The target was acyl dehydratase from Actinoplanes regularis.

Target sequence: MYQREWTIDQPDMIAYAGATWDWHKLHYDADYLAERGLRKPVVDGQVFGAYLAIALREWFPSSSISELSFRFKNLVFAGETIRCVGSVTASSDEIVELDLRVEVVADGRTAVAPASATLRLP

Starting minibinder sequence: GPRVEEKLPLGVTVAVFKDGTITIRRERDNIVLVNVNEETGEVTVVIIAGDEVSIHRFKYDPDN

In silico complex, binder last:
Amino acid sequence: MYQREWTIDQPDMIAYAGATWDWHKLHYDADYLAERGLRKPVVDGQVFGAYLAIALREWFPSSSISELSFRFKNLVFAGETIRCVGSVTASSDEIVELDLRVEVVADGRTAVAPASATLRLP
Amino acid sequence: GPRVEEKLPLGVTVAVFKDGTITIRRERDNIVLVNVNEETGEVTVVIIAGDEVSIHRFKYDPDN
């Protein structure tokens, strides 16, 4: 079982917004959030693909990611800590397959599930 | 099947499914970022290959 945690703060969210040019007001605009009963900016649901990819690289540093699949399930807010969790489901000399998920640490809700990856070994 | 599956340069394929699943396939060890606007169906894919960056956009019909 592999695990890696990150606390996602607004600077991290701004970096992702800049990289993908996603400036939806849900991610930063206080008035827009207040109108919808939300107190904190919402983390972009697709960013978890990037966090999972980084985690996979840390867990398997010599590998390359040939496929990553994930489904965003529940909102994560600025300031929350996520946990990427991975379990190897198959391995050979050439390939590692993993089941993945992303949890929110404080309350245990699932941010991303199901998710999976295929890694190619050198 | 996916709502959309787009083959992009540098061996990248991105699929977006009705249930919100995103699948990224890469033939090369490049960085791939994906953003989906589910309200408009706009998909942005950023491919970073060494010091070169390319941005690819495509759409699907969010009502289908």

All structures and binding outcomes below were predicted from modelled interfaces, and none was measured.

## Step 1: R25H and V34E

Together, R25H and V34E appeared to impair predicted binding severely. In the starting design, binder R25, on strand 3, lay against target E67 and formed a salt bridge with it. Binder V34, on strand 4, hydrogen-bonded through its backbone to target Y16. The variant could not be placed reliably on the target. Histidine is shorter than arginine and mostly uncharged, so loss of the salt bridge was a plausible cause, although the new glutamate may also have contributed. The starting sequence remained the working design.

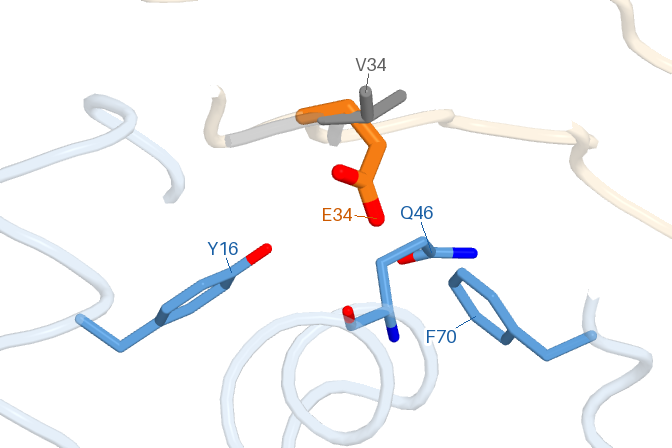
V34E near target Y16, Q46 and F70, with the variant laid onto the earlier pose, the old side chain in gray, the new one in orange and target residues in blue. Each close-up shows one of several predicted models, with close polar atoms joined by dashes; the discussion ignores those that don't recur across predictions.

## Step 2: R28D

On this prediction, R28D would make binding weaker. Neither arginine nor aspartate at this binder loop position kept a persistent contact with the target, so the contacts did not explain the effect of reversing the charge. The substitution was dropped.

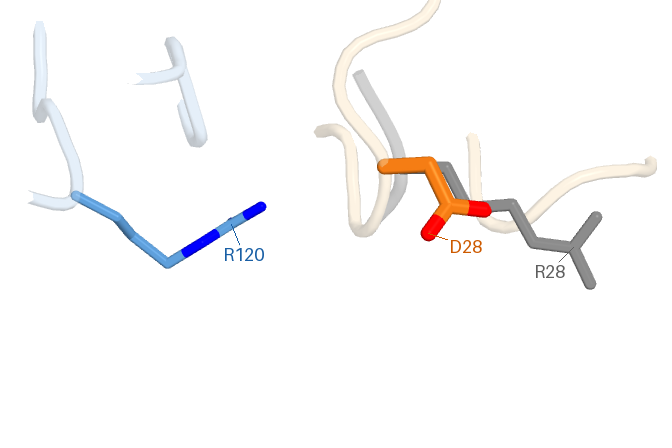
R28D, shown with target R120.

## Step 3: I22R

With I22R, predicted binding came out far weaker than for the working design. Binder I22, on strand 3, had rested against target Q46 and F70 while its backbone hydrogen-bonded to that of F70. The arginine variant had no dependable bound structure. A long, charged side chain was probably a poor replacement for a hydrophobic one beside the aromatic ring, and isoleucine was kept.

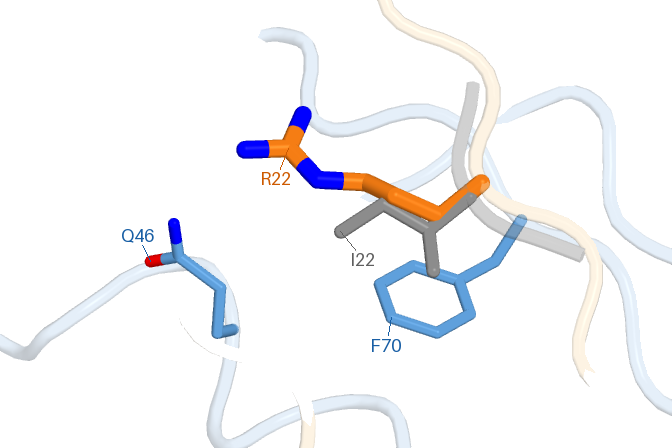
I22R beside target Q46 and F70.

## Step 4: L33R

Modelled engagement of the target by the L33R variant waned. Binder L33, on strand 4, had grazed the helical target residues A19, T20 and A50. Arginine made no lasting contact there, and binder I22 also lost its packing against target Q46. This patch of small, largely nonpolar side chains offered little to offset a charge, which may explain why leucine fared better. L33 was retained.

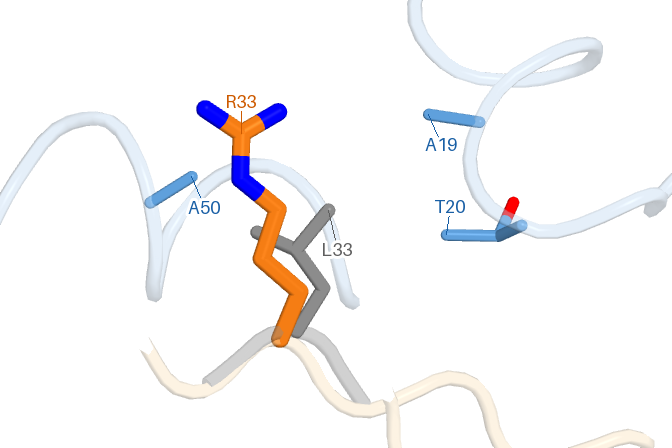
L33R near target A19, T20 and A50.

## Step 5: D19E and I24V

The variant with D19E and I24V was predicted to be strongly affinity-lowering. Binder D19, in a loop, had contacted target R71 through packing and a backbone hydrogen bond. Binder I24, on strand 3, had paired its backbone with that of target L68. Both substitutions were conservative, one adding a methylene group and the other removing one, yet no trustworthy complex emerged. The fit along this strand may have been sensitive to side-chain size, but the responsible substitution could not be identified. Neither was kept.

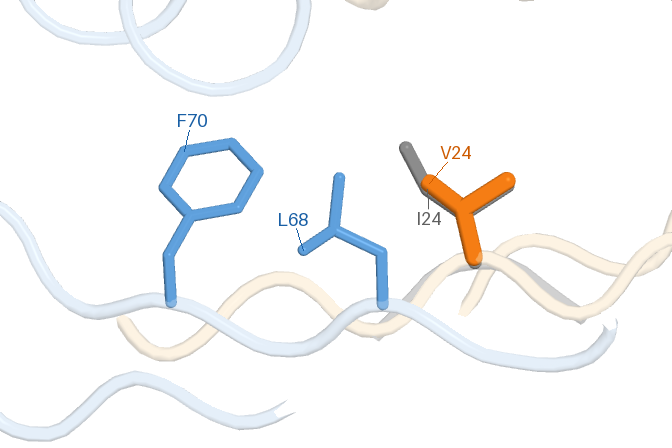
I24V near target L68 and F70.

## Step 6: G20S and E39F

Should the binder carry G20S and E39F, its affinity was expected to hold about steady. At binder position 20, on strand 3, serine brushed target F70, R71 and F72 just as glycine had. Binder loop residue E39 had been marginally in touch with target H24, whereas phenylalanine found no stable partner. The near-neutral result was consistent with both positions being peripheral, and the working design was left unchanged.

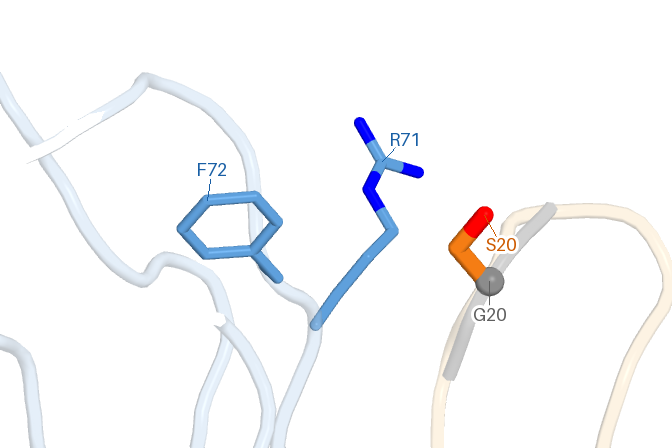
G20S near target R71 and F72.

## Step 7: N35Q

N35Q appeared to impair predicted binding sharply. Binder N35, on strand 4, had nestled against target T20 and D22 and hydrogen-bonded to D22. With glutamine, the binder's position on the target became uncertain. Because glutamine carries the same amide on a longer side chain, the result suggested that the site needed this polar group at a particular reach. Asparagine stayed.

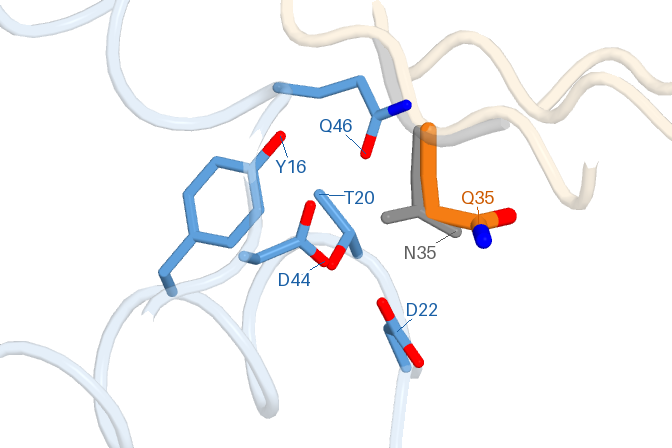
N35Q among target Y16, T20, D22, D44 and Q46.

## Step 8: R25G

On this prediction, R25G would make binding much weaker. Glycine removed the side chain that had provided packing and a salt bridge to target E67, and the model gave no reliable binding mode. Glycine also favors strands poorly, so it may have loosened binder strand 3. This single substitution showed that a change at position 25 alone could produce a loss like that in step 1. It was not adopted.

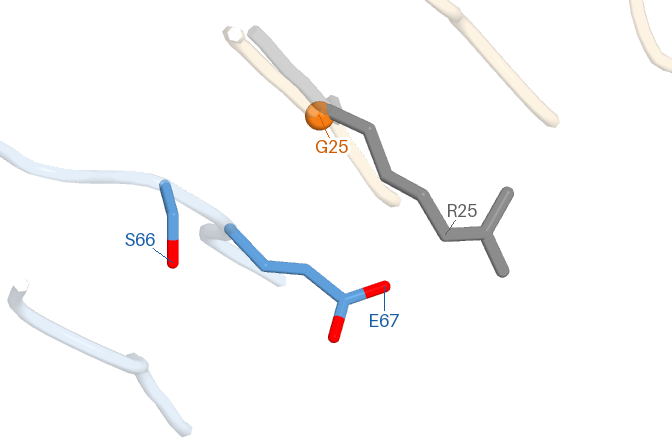
R25G beside target S66 and E67.

## Step 9: D19R and V34R

With D19R and V34R, computed binding came out far weaker than for the working design. Binder D19 had adjoined target R71, and the backbone of binder V34 had hydrogen-bonded to target Y16. No well-defined complex remained for comparison. Arginine at position 19 might have repelled R71, while position 34 again exchanged a small, strand-favoring residue for a charged one. The effects could not be separated, and both substitutions were discarded.

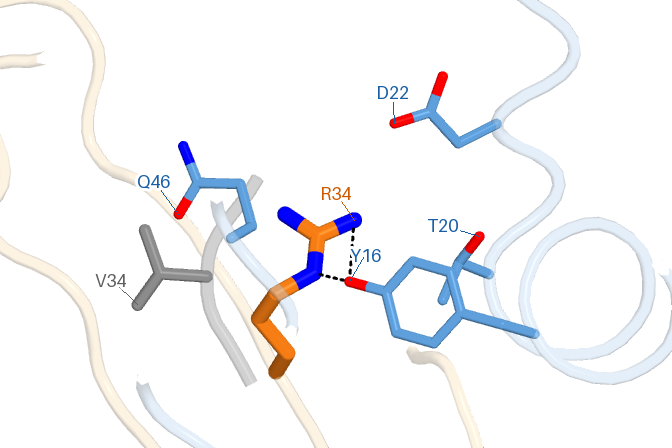
V34R near target Y16, T20, D22 and Q46.

## Step 10: R26E and K59R

Predicted engagement of the target by the variant with R26E and K59R fell steeply. Binder loop residue R26 had leaned on target I65, hydrogen-bonded to its backbone and made a backbone pairing with target S66. It also lay near the like charge of target R57. Binder K59, on strand 6, had no sustained target contact. Although glutamate might have relieved the repulsion, the variant did not dock convincingly. Disruption around I65 was the likelier explanation, but K59R was not tested separately. Neither substitution went forward.

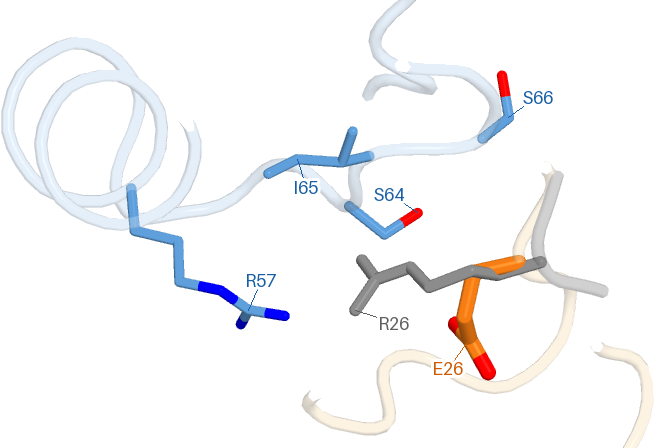
R26E near target R57, S64, I65 and S66.

## Step 11: L10Y and E38Y

The variant with L10Y and E38Y was predicted to be affinity-enhancing. Both binder positions lay in loops. Position 10 had no consistent target contact with either residue, and Y38 only skimmed target Q46, as E38 had. Elsewhere, binder N35 gained a hydrogen bond to target D44. The benefit may therefore have been indirect, and it could not be assigned to either tyrosine. Both entered the working design.

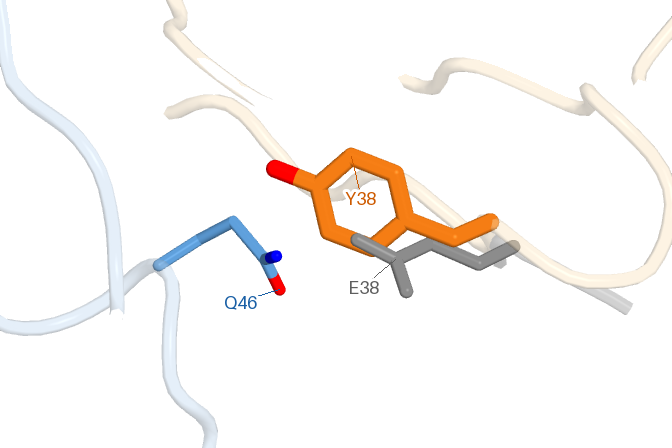
E38Y near target Q46.

## Step 12: R28D

Should the updated binder carry R28D, its affinity was expected to fall. As in step 2, this loop position formed no enduring target contact before or after the substitution, leaving the loss unexplained. The working design kept R28.

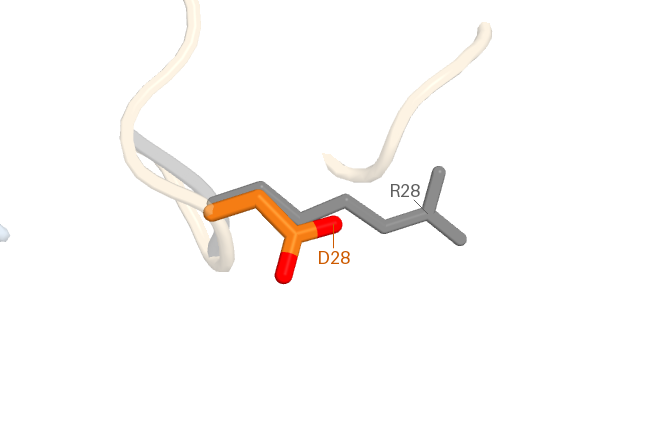
R28D, with no target residue close enough to be drawn.

## Step 13: I22M and R25K

I22M and R25K together appeared to impair predicted binding. Binder M22 preserved the packing against target Q46 and F70 and the backbone pairing with F70. Binder K25 lay against target E67, as R25 did in this working design. However, binder V46, on strand 5, lost its contact with target T20. Retaining hydrophobicity at position 22 and positive charge at position 25 may explain why the loss was milder than in steps 3 and 8, while altered side-chain shapes may have shifted the fit. The pair was not kept.

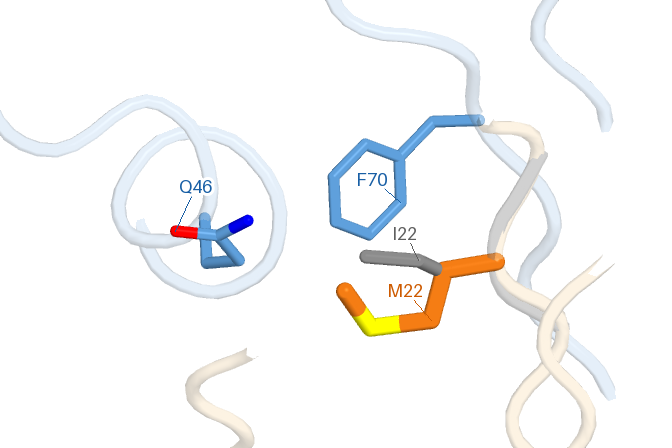
I22M beside target Q46 and F70.

## Step 14: E27L

On this prediction, E27L would make binding much stronger. Binder loop residue E27 had only fleeting contact with target R120. Leucine instead settled against target I65 and L68, and its backbone hydrogen-bonded to that of I65.

Neighboring contacts changed as well. Binder R28 gained a backbone pairing with target I65, and binder R28 and N30 gained backbone hydrogen bonds to target R57. Binder R26 no longer lay close to the positive charge of R57, but it lost its packing against I65, and binder D29 lost its salt bridge with R57. Leucine probably anchored the loop on a hydrophobic patch that glutamate could not use, extending the backbone pairing along the target strand. E27L joined the working design.

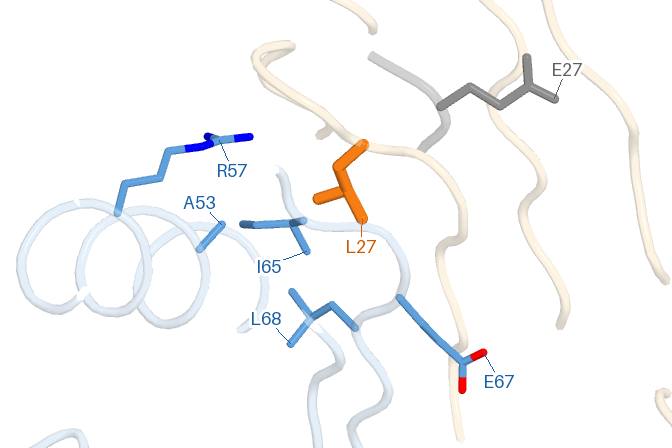
E27L among target A53, R57, I65, E67 and L68, with the old binder laid onto the new pose.

## Step 15: L33H and N35F

With L33H and N35F, modelled binding came out far weaker than for the working design. Binder L33 had rested on target T20, whereas histidine contacted and hydrogen-bonded to target Y16. Binder N35 had hydrogen-bonded to target Y16, D22 and D44. Phenylalanine pressed against target Y16, T20, D44 and Q46 but could not replace those bonds, and binder V34 lost its backbone hydrogen bond to Y16. The new packing apparently failed to compensate for the lost polar network. This agreed with the sensitivity seen in steps 4 and 7, although the share of each substitution was unknown. Both were dropped.

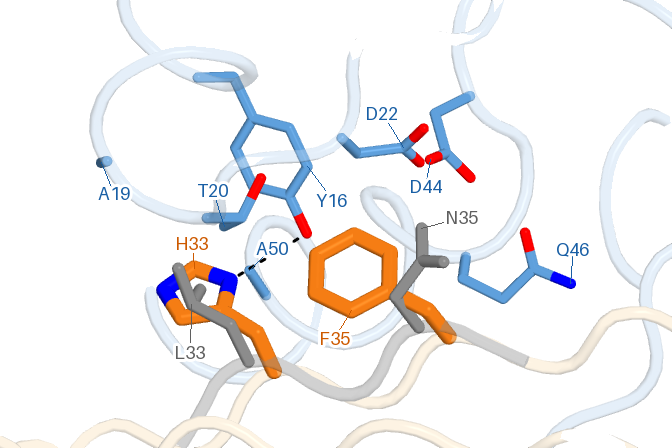
N35F and L33H among target Y16, A19, T20, D22, D44, Q46 and A50.

## Step 16: R28D and D29H

Predicted engagement of the target by the variant with R28D and D29H intensified. Binder D28 kept the backbone hydrogen bonds that R28 had made to target R57 and I65. Binder D29 had only lightly met target R57 and S63, whereas H29 hydrogen-bonded to the backbone of S63 and sat against target S64. Binder N35 lost its hydrogen bonds to target Y16 and D44, and binder V36 lost a backbone hydrogen bond to target Q46.

R28D alone had been unfavorable in steps 2 and 12, before position 28 engaged the target. Aspartate may have been better suited once it lay near R57, or H29 may have outweighed a continuing cost. Both substitutions were carried forward.

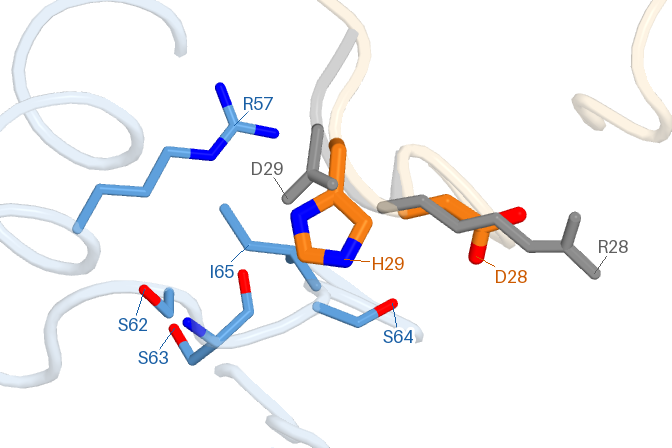
R28D and D29H near target R57, S62, S63, S64 and I65.

## Final design and target preferences

The best design carried L10Y, E27L, R28D, D29H and E38Y. It had a confidently modelled interface and was predicted to bind far better than the starting design.

Final sequence: GPRVEEKLPYGVTVAVFKDGTITIRRLDHNIVLVNVNYETGEVTVVIIAGDEVSIHRFKYDPDN

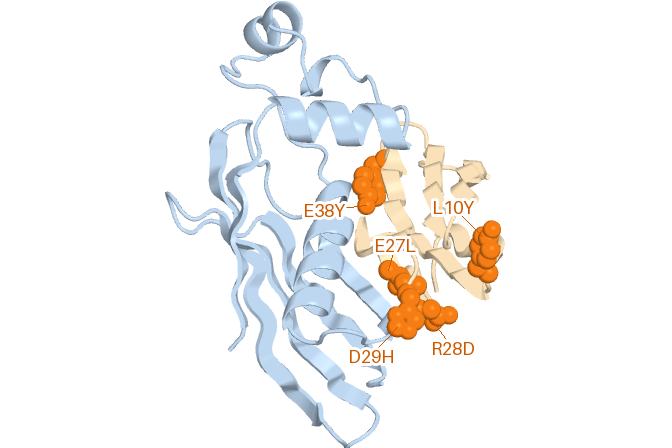
The final complex, with the target in pale blue, the binder in pale orange and side chains that differ from the start as orange spheres.

The predictions favored a binder that paired its backbone with the target strand from I65 to F70, using binder positions 22, 24 and 26 to 28. Along this edge, they favored hydrophobic isoleucine at position 22 against target Q46 and F70, arginine at 25 beside target E67, and leucine at 27 against target I65 and L68. Binder D19 formed a salt bridge with target R71 in the final model, and binder T23, which was never varied, hydrogen-bonded to target S69. D28 and H29 were favored as a pair near target R57, S63 and S64, with L27 already present.

On the adjoining surface, the predictions favored nonpolar leucine at binder position 33 against target T20 and the short amide of N35 beside target D22, while the backbone of binder V34 bonded to target Y16. They disfavored arginine at binder positions 22 and 33, loss of the side chain at 25, and a longer or aromatic residue at 35. Replacements of binder D19, I24, R26 and V34 also fared poorly, but each was tested only alongside another substitution, so the case for preserving them was less direct.